Side-chain changes in a minibinder against a Curtobacterium Asp23/Gls24 protein

The target is an Asp23/Gls24 family envelope stress response protein from Curtobacterium, or possibly one domain of it, and the binder is an 89-residue minibinder. All structures and outcomes here are computed predictions, untested by experiment.

Target sequence: MSPRSPRRVRCATAVPRSLHYGVAVPSYRVTLAVGALAAGTTPDAVLPEAARLVAELTVVEAKDVQLLRGVPCAVIRYDAPSDEIAEAVAEHTVDGLAGVVEVRSAAVTRRDGARWTPVR

Starting design: SISSGEYSVGQSLKLPDKEWRLRARFFEDVVVLVLKKKDKPAVLYEYPYKIEKGKKVKASLEVKDGLVTFKIENVSLVYDDNAEFVKQN

Here is the predicted structure of the unmutated complex.
Amino acid sequence: MSPRSPRRVRCATAVPRSLHYGVAVPSYRVTLAVGALAAGTTPDAVLPEAARLVAELTVVEAKDVQLLRGVPCAVIRYDAPSDEIAEAVAEHTVDGLAGVVEVRSAAVTRRDGARWTPVR
Amino acid sequence: SISSGEYSVGQSLKLPDKEWRLRARFFEDVVVLVLKKKDKPAVLYEYPYKIEKGKKVKASLEVKDGLVTFKIENVSLVYDDNAEFVKQN
């Protein structure tokens, strides 16, 4: 940072959400229903790539593959300070999977106690 | 590279580019920007901005000469890939 330059304004950071003193960071989950694999993609690469894309923006808490109503889903749990950020993370992930696998749907849910509540 | 248009709450502006994956998503009280350059950590930026119910905003994303510019109405935010966002007049 140069004191002789125009002052920089940093309005966004990759803040570690889990480091907020005394305040738990909200947990979210994106459930990605996956379809056709792109040429050159092996099935076992899908979950790691989805998790990597989430990890570009926030802390990944867990990752799993689930079969939901006969549809394979990549399920990533992650931290976000708000529903808006959580949705932006999911959109980033879906867009990053273009060229890897067809994403048939993406559902974002927020952890509310023992339940997972849809966001929007 | 440039992408522009008019956006309402819930929509996203995306800029197709070979080196960048740039996105702006519009919410009622904030615009969330995600900037990802190949082989670099992604940058997430919240810009407080209110969009009145039922209204649209004019916005654009541009990449030129290593410089990322986001415009929304009369506000311009500039990001150098070696620097942080700098608000312009």

The starting design lays its strands across a helical, largely acidic face of the target. Binder K14 and R23 form salt bridges with target D95, binder R25 with target E91, and binder R21 and K36 with target E56. Binder V32, V34 and L44 cover a more hydrophobic patch made of target L57, I85, A88 and H92. To one side, binder Y45, E84 and V86 meet the target's N-terminal stretch. Each round alters the parent sequence, meaning the best design so far, and is compared with it.

1. In the Y45F variant, predicted recognition of the target is about equal to that of the parent sequence. On strand 5, tyrosine rests against target C11, while phenylalanine reaches target V9 and R10 as well. The hydroxyl seems dispensable, but the added contacts bring no clear gain, and Y45 stays.

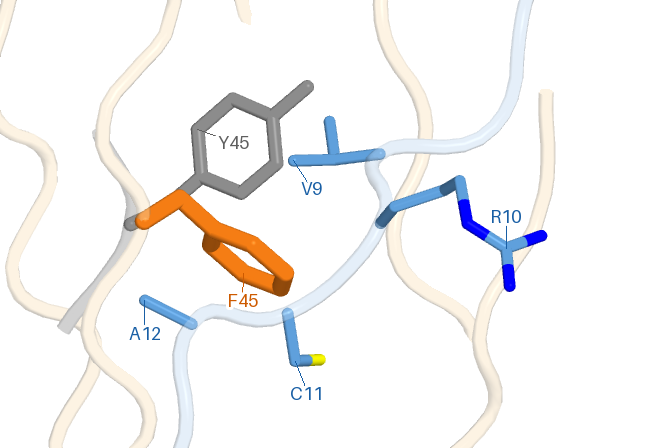
Y45F beside target V9, R10, C11 and A12, with the old side chain in gray, the new one in orange and target residues in blue. The close-ups each come from a single predicted structure, whose polar contacts are dashed; some don't hold up in repeat predictions, and the text doesn't count them.

2. With R25Q, the binder is expected to bind far less tightly. The arginine on strand 3 forms a salt bridge with target E91, whereas the glutamine variant cannot be placed reliably on the target. Glutamine is polar but neutral, which suggests that positive charge matters here.

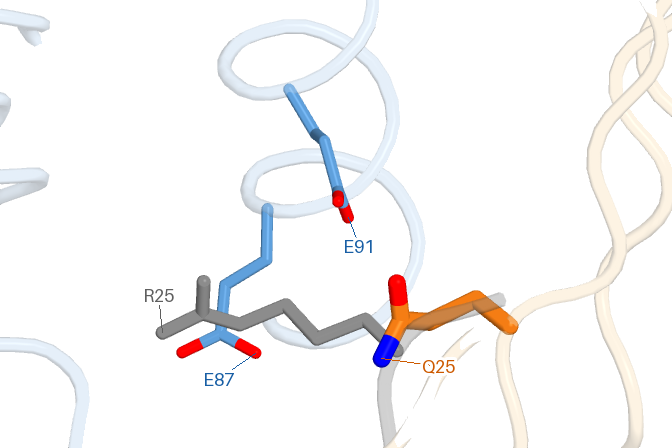
R25Q with target E87 and E91.

3. Carrying F27Q, the modelled complex appears about as stable as that of the parent sequence. The loop phenylalanine lies against target E84 and E87, while glutamine only grazes target E84. The binder shifts, bringing its R25 against target E87 and A88 and its V32 against target E84, which may offset the loss. F27 is retained.

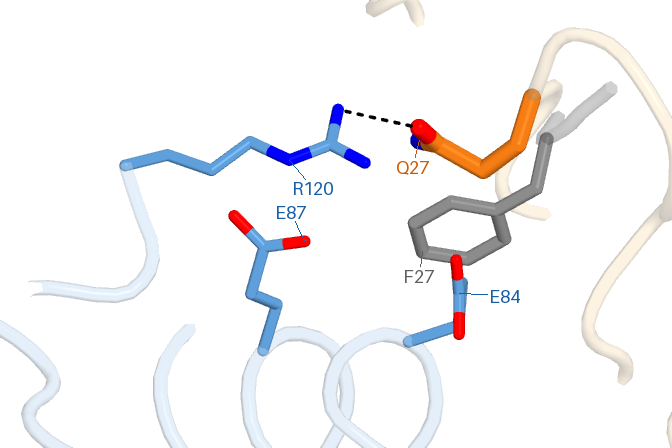
F27Q with target E84, E87 and R120.

4. For R25K with E84R, the computed effect on binding is roughly null. Lysine preserves the salt bridge to target E91 and lies along target E87, consistent with a need for charge at position 25. In a binder loop, E84R trades a salt bridge with target R10 for a faint contact with target C11, and elsewhere binder R23 loses its packing against target D95. The R10 bridge seems expendable, although the two changes could be cancelling out. Neither is kept.

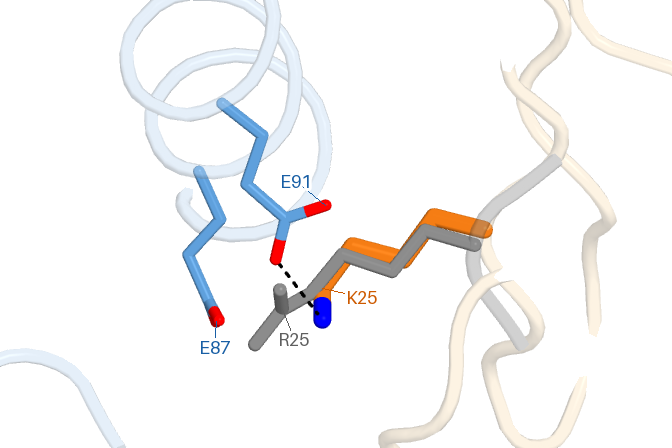
R25K with target E87 and E91.

5. With V30Y, the binder's predicted hold on the target loosens sharply. Valine on strand 4 sits against target E84, and with tyrosine no dependable arrangement of the complex emerges. The aromatic ring is probably too large for this spot.

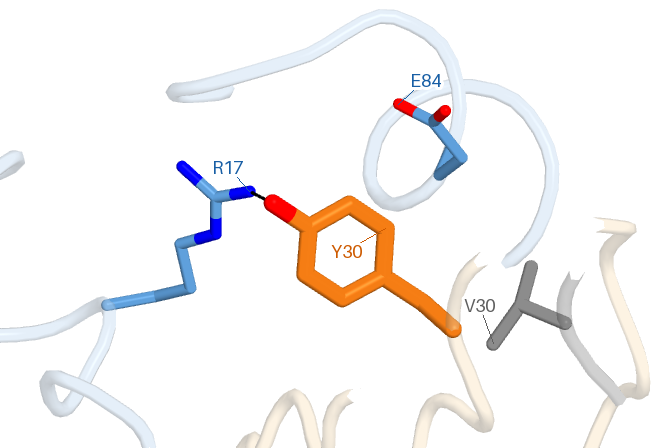
V30Y with target R17 and E84.

6. The next change is A42N, and the result is predicted to be a far looser binder than the parent sequence. The loop alanine tucks against target E56 and L57, while the variant's placement is uncertain. Asparagine may be too bulky or too polar for a space that suits a methyl group.

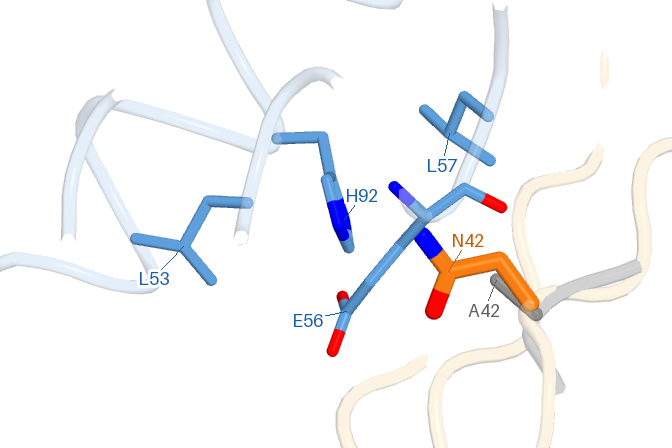
A42N laid onto the pose of the parent sequence, with target L53, E56, L57 and H92.

7. In the L44A variant, modelled recognition of the target is poorer than in the parent sequence. Leucine on strand 5 spans target L57 and I85. With alanine the binder shifts, and the short side chain merely brushes target V9, C11, A12 and L57. Lost hydrophobic packing is the likely cost, and L44 stays.

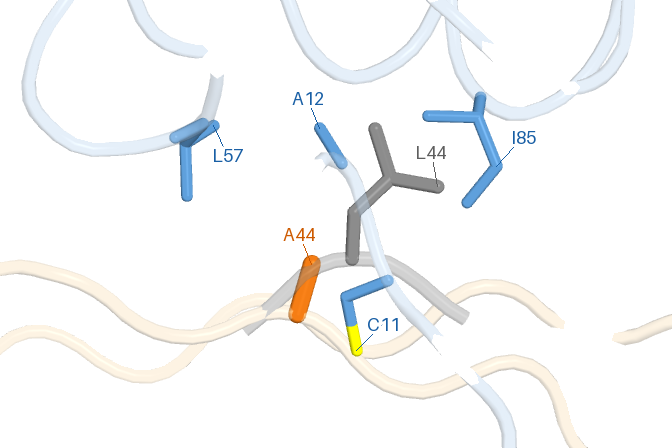
L44A with target C11, A12, L57 and I85.

8. With V32F and E46Y, the binder is expected to bind much less tightly. In the parent sequence, V32 on strand 4 meets target A88 and E46 on strand 5 meets target I85. The variant has no trustworthy docked position. Two new rings may crowd the target helix, but the blame cannot be assigned to either alone.

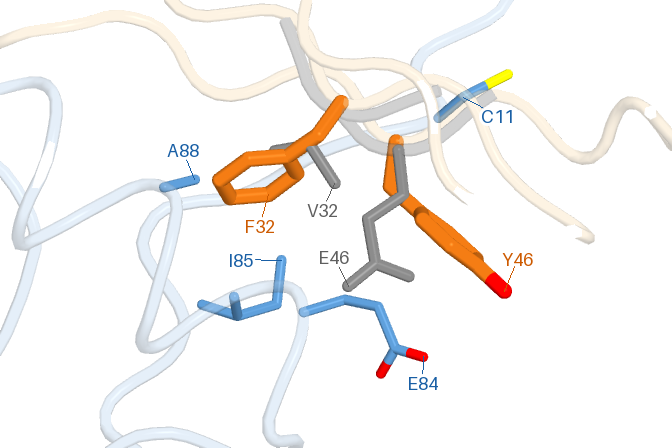
V32F and E46Y laid onto the pose of the parent sequence, with target C11, E84, I85 and A88.

9. Carrying V32I, the modelled complex appears more stable than that of the parent sequence. Isoleucine keeps valine's contact with target A88 and extends to target E84, while binder V86 picks up target P6. One extra carbon on a branched, strand-friendly side chain plausibly fills spare room. V32I joins the parent sequence.

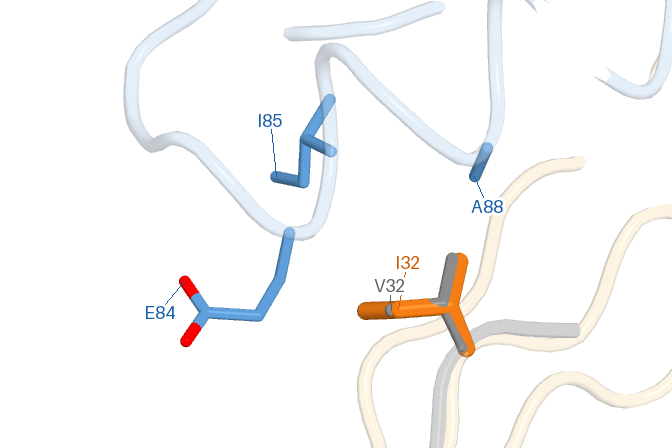
V32I with target E84, I85 and A88.

10. For R23S with Y47I, the computed effect on binding is strongly favorable. Binder R23 on strand 3 lies against target E91 and H92 and pairs with target D95, while binder Y47 on strand 5 just grazes target R7. Neither replacement makes a lasting contact, and the binder takes a different pose. The contacts do not explain the gain, and neither change can take sole credit. Both are carried forward.

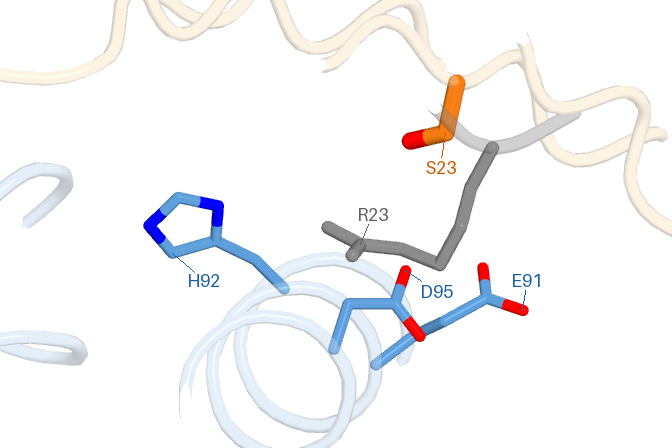
R23S with target E91, H92 and D95.

11. With V78T and K87S, the binder's predicted hold on the target is essentially unchanged. Threonine on strand 8 gives up valine's contact with target R8, and binder loop position 87 has no consistent partner before or after. The pose shifts, but the R8 contact appears to matter little. The pair is set aside.

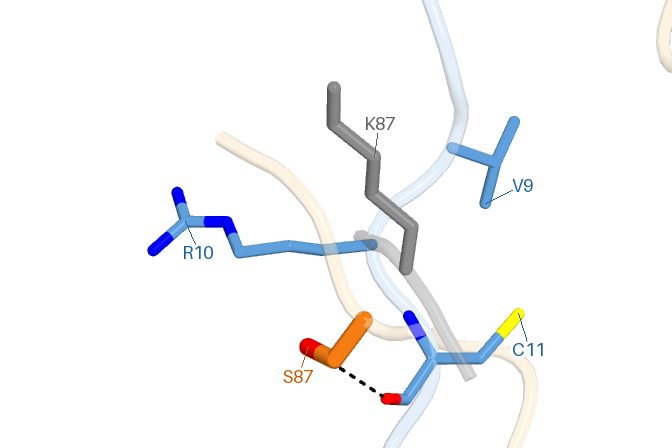
K87S with target V9, R10 and C11.

12. This round evaluates K64P, which yields a far looser binder than the parent sequence in the prediction. The lysine on strand 6 has no persistent target contact, yet the proline variant cannot be docked with confidence. Proline lacks a backbone amide hydrogen and fits strands poorly, so the damage is probably to the binder's own fold.

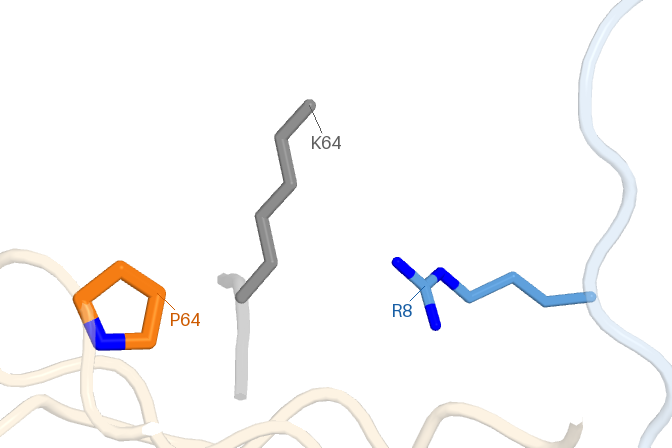
K64P laid onto the pose of the parent sequence, with target R8.

13. In the variant with V34I and V78T, predicted recognition of the target is improved over the parent sequence. As the pose shifts, isoleucine on strand 4 keeps valine's contacts with target L57 and H92 and adds target A88. Binder T78 again loses target R8. Fuller hydrophobic packing is a plausible explanation, although neither change is tested alone. Both enter the parent sequence.

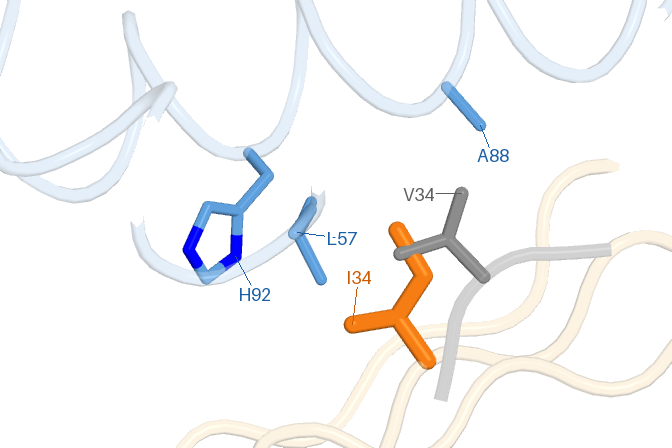
V34I with target L57, A88 and H92.

14. With K14F and Y45W, the binder is expected to bind less tightly. On strand 2, phenylalanine still touches target E91 and D95 but cannot form lysine's salt bridges to them. Tryptophan leaves target C11 for target A14, V15 and P16, the pose shifts, and binder R21 gains a salt bridge with target D95. The lost charge may outweigh these new contacts, though the tryptophan could also be responsible. Neither change is kept.

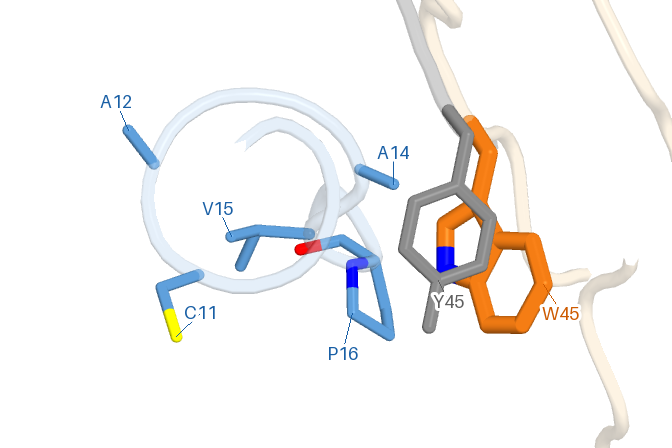
Y45W with target C11, A12, A14, V15 and P16.

15. Carrying S12L and K14F, the modelled complex appears far less stable than that of the parent sequence. On strand 2, S12 hydrogen-bonds to target E91, and K14 pairs with target E91 and D95. The replacements can make none of these bonds, and no reliable pose is found. Two hydrophobic side chains probably leave the target's carboxylates short of polar partners.

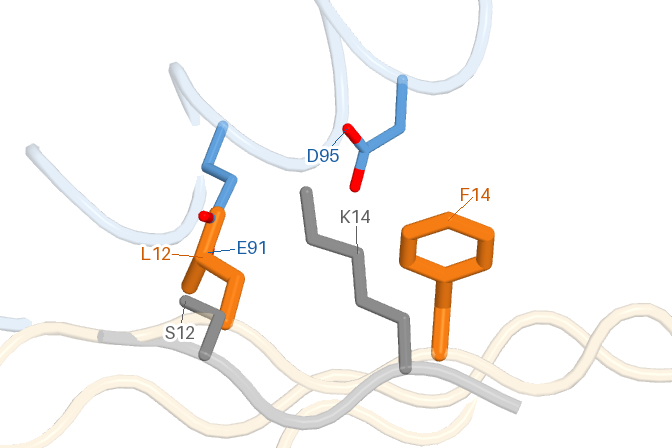
S12L and K14F laid onto the pose of the parent sequence, with target E91 and D95.

16. For R25Y with A42R, the computed effect on binding is strongly unfavorable. In the parent sequence, R25 pairs with target E91 and A42 nestles against target E56 and L57, but the variant's position is unresolved. Lost charge at 25 and added bulk at 42 echo rounds 2 and 6, and either might be enough. The parent sequence stands.

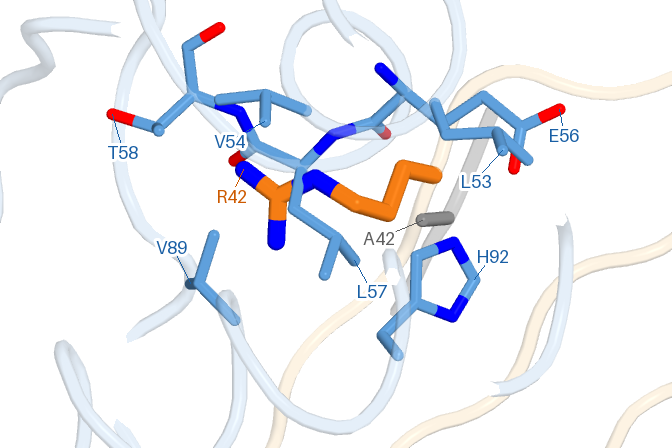
A42R laid onto the pose of the parent sequence, with target residues including L53, E56, L57 and H92.

The best design overall carries R23S, V32I, V34I, Y47I and V78T. It is predicted to bind far better than the starting design, and its interface is modelled with confidence.

Final design: SISSGEYSVGQSLKLPDKEWRLSARFFEDVVILILKKKDKPAVLYEIPYKIEKGKKVKASLEVKDGLVTFKIENVSLTYDDNAEFVKQN

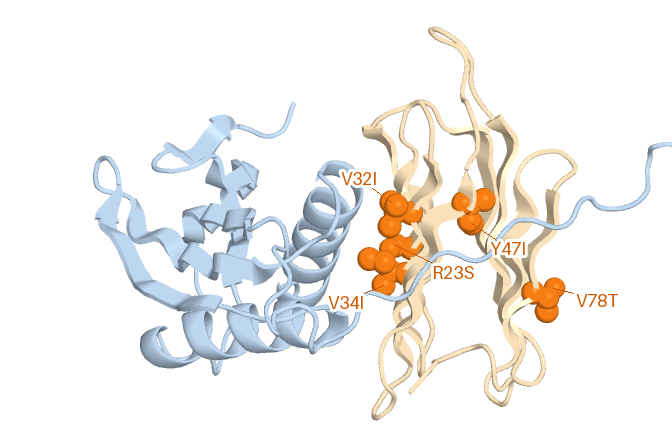
The whole final complex, with the target in pale blue, the binder in pale orange and the side chains that differ from the start as orange spheres.

Against this target, the predictions favor positive and polar side chains facing the acidic helices: binder K14 toward target E91 and D95, binder S12 and an arginine or perhaps lysine at 25 toward target E91, and binder R21, never varied here, toward target E56. Not every salt bridge is needed, since serine at binder position 23 is favored when combined with isoleucine at 47, which rests on target V9 in the final model.

Over target L57, I85, A88 and H92, they favor medium-sized aliphatic side chains, with isoleucine at binder positions 32 and 34 and leucine at 44, flanked by a compact valine at 30 and alanine at 42. Binder positions 27 and 45 tolerate glutamine and phenylalanine, respectively. The predictions disfavor removing the charge at 25, adding bulk at 30 or 42, trimming 44 and placing proline in strand 6. They also disfavor the combinations that put aromatic rings at 32 and 46 or hydrophobic side chains at 12 and 14.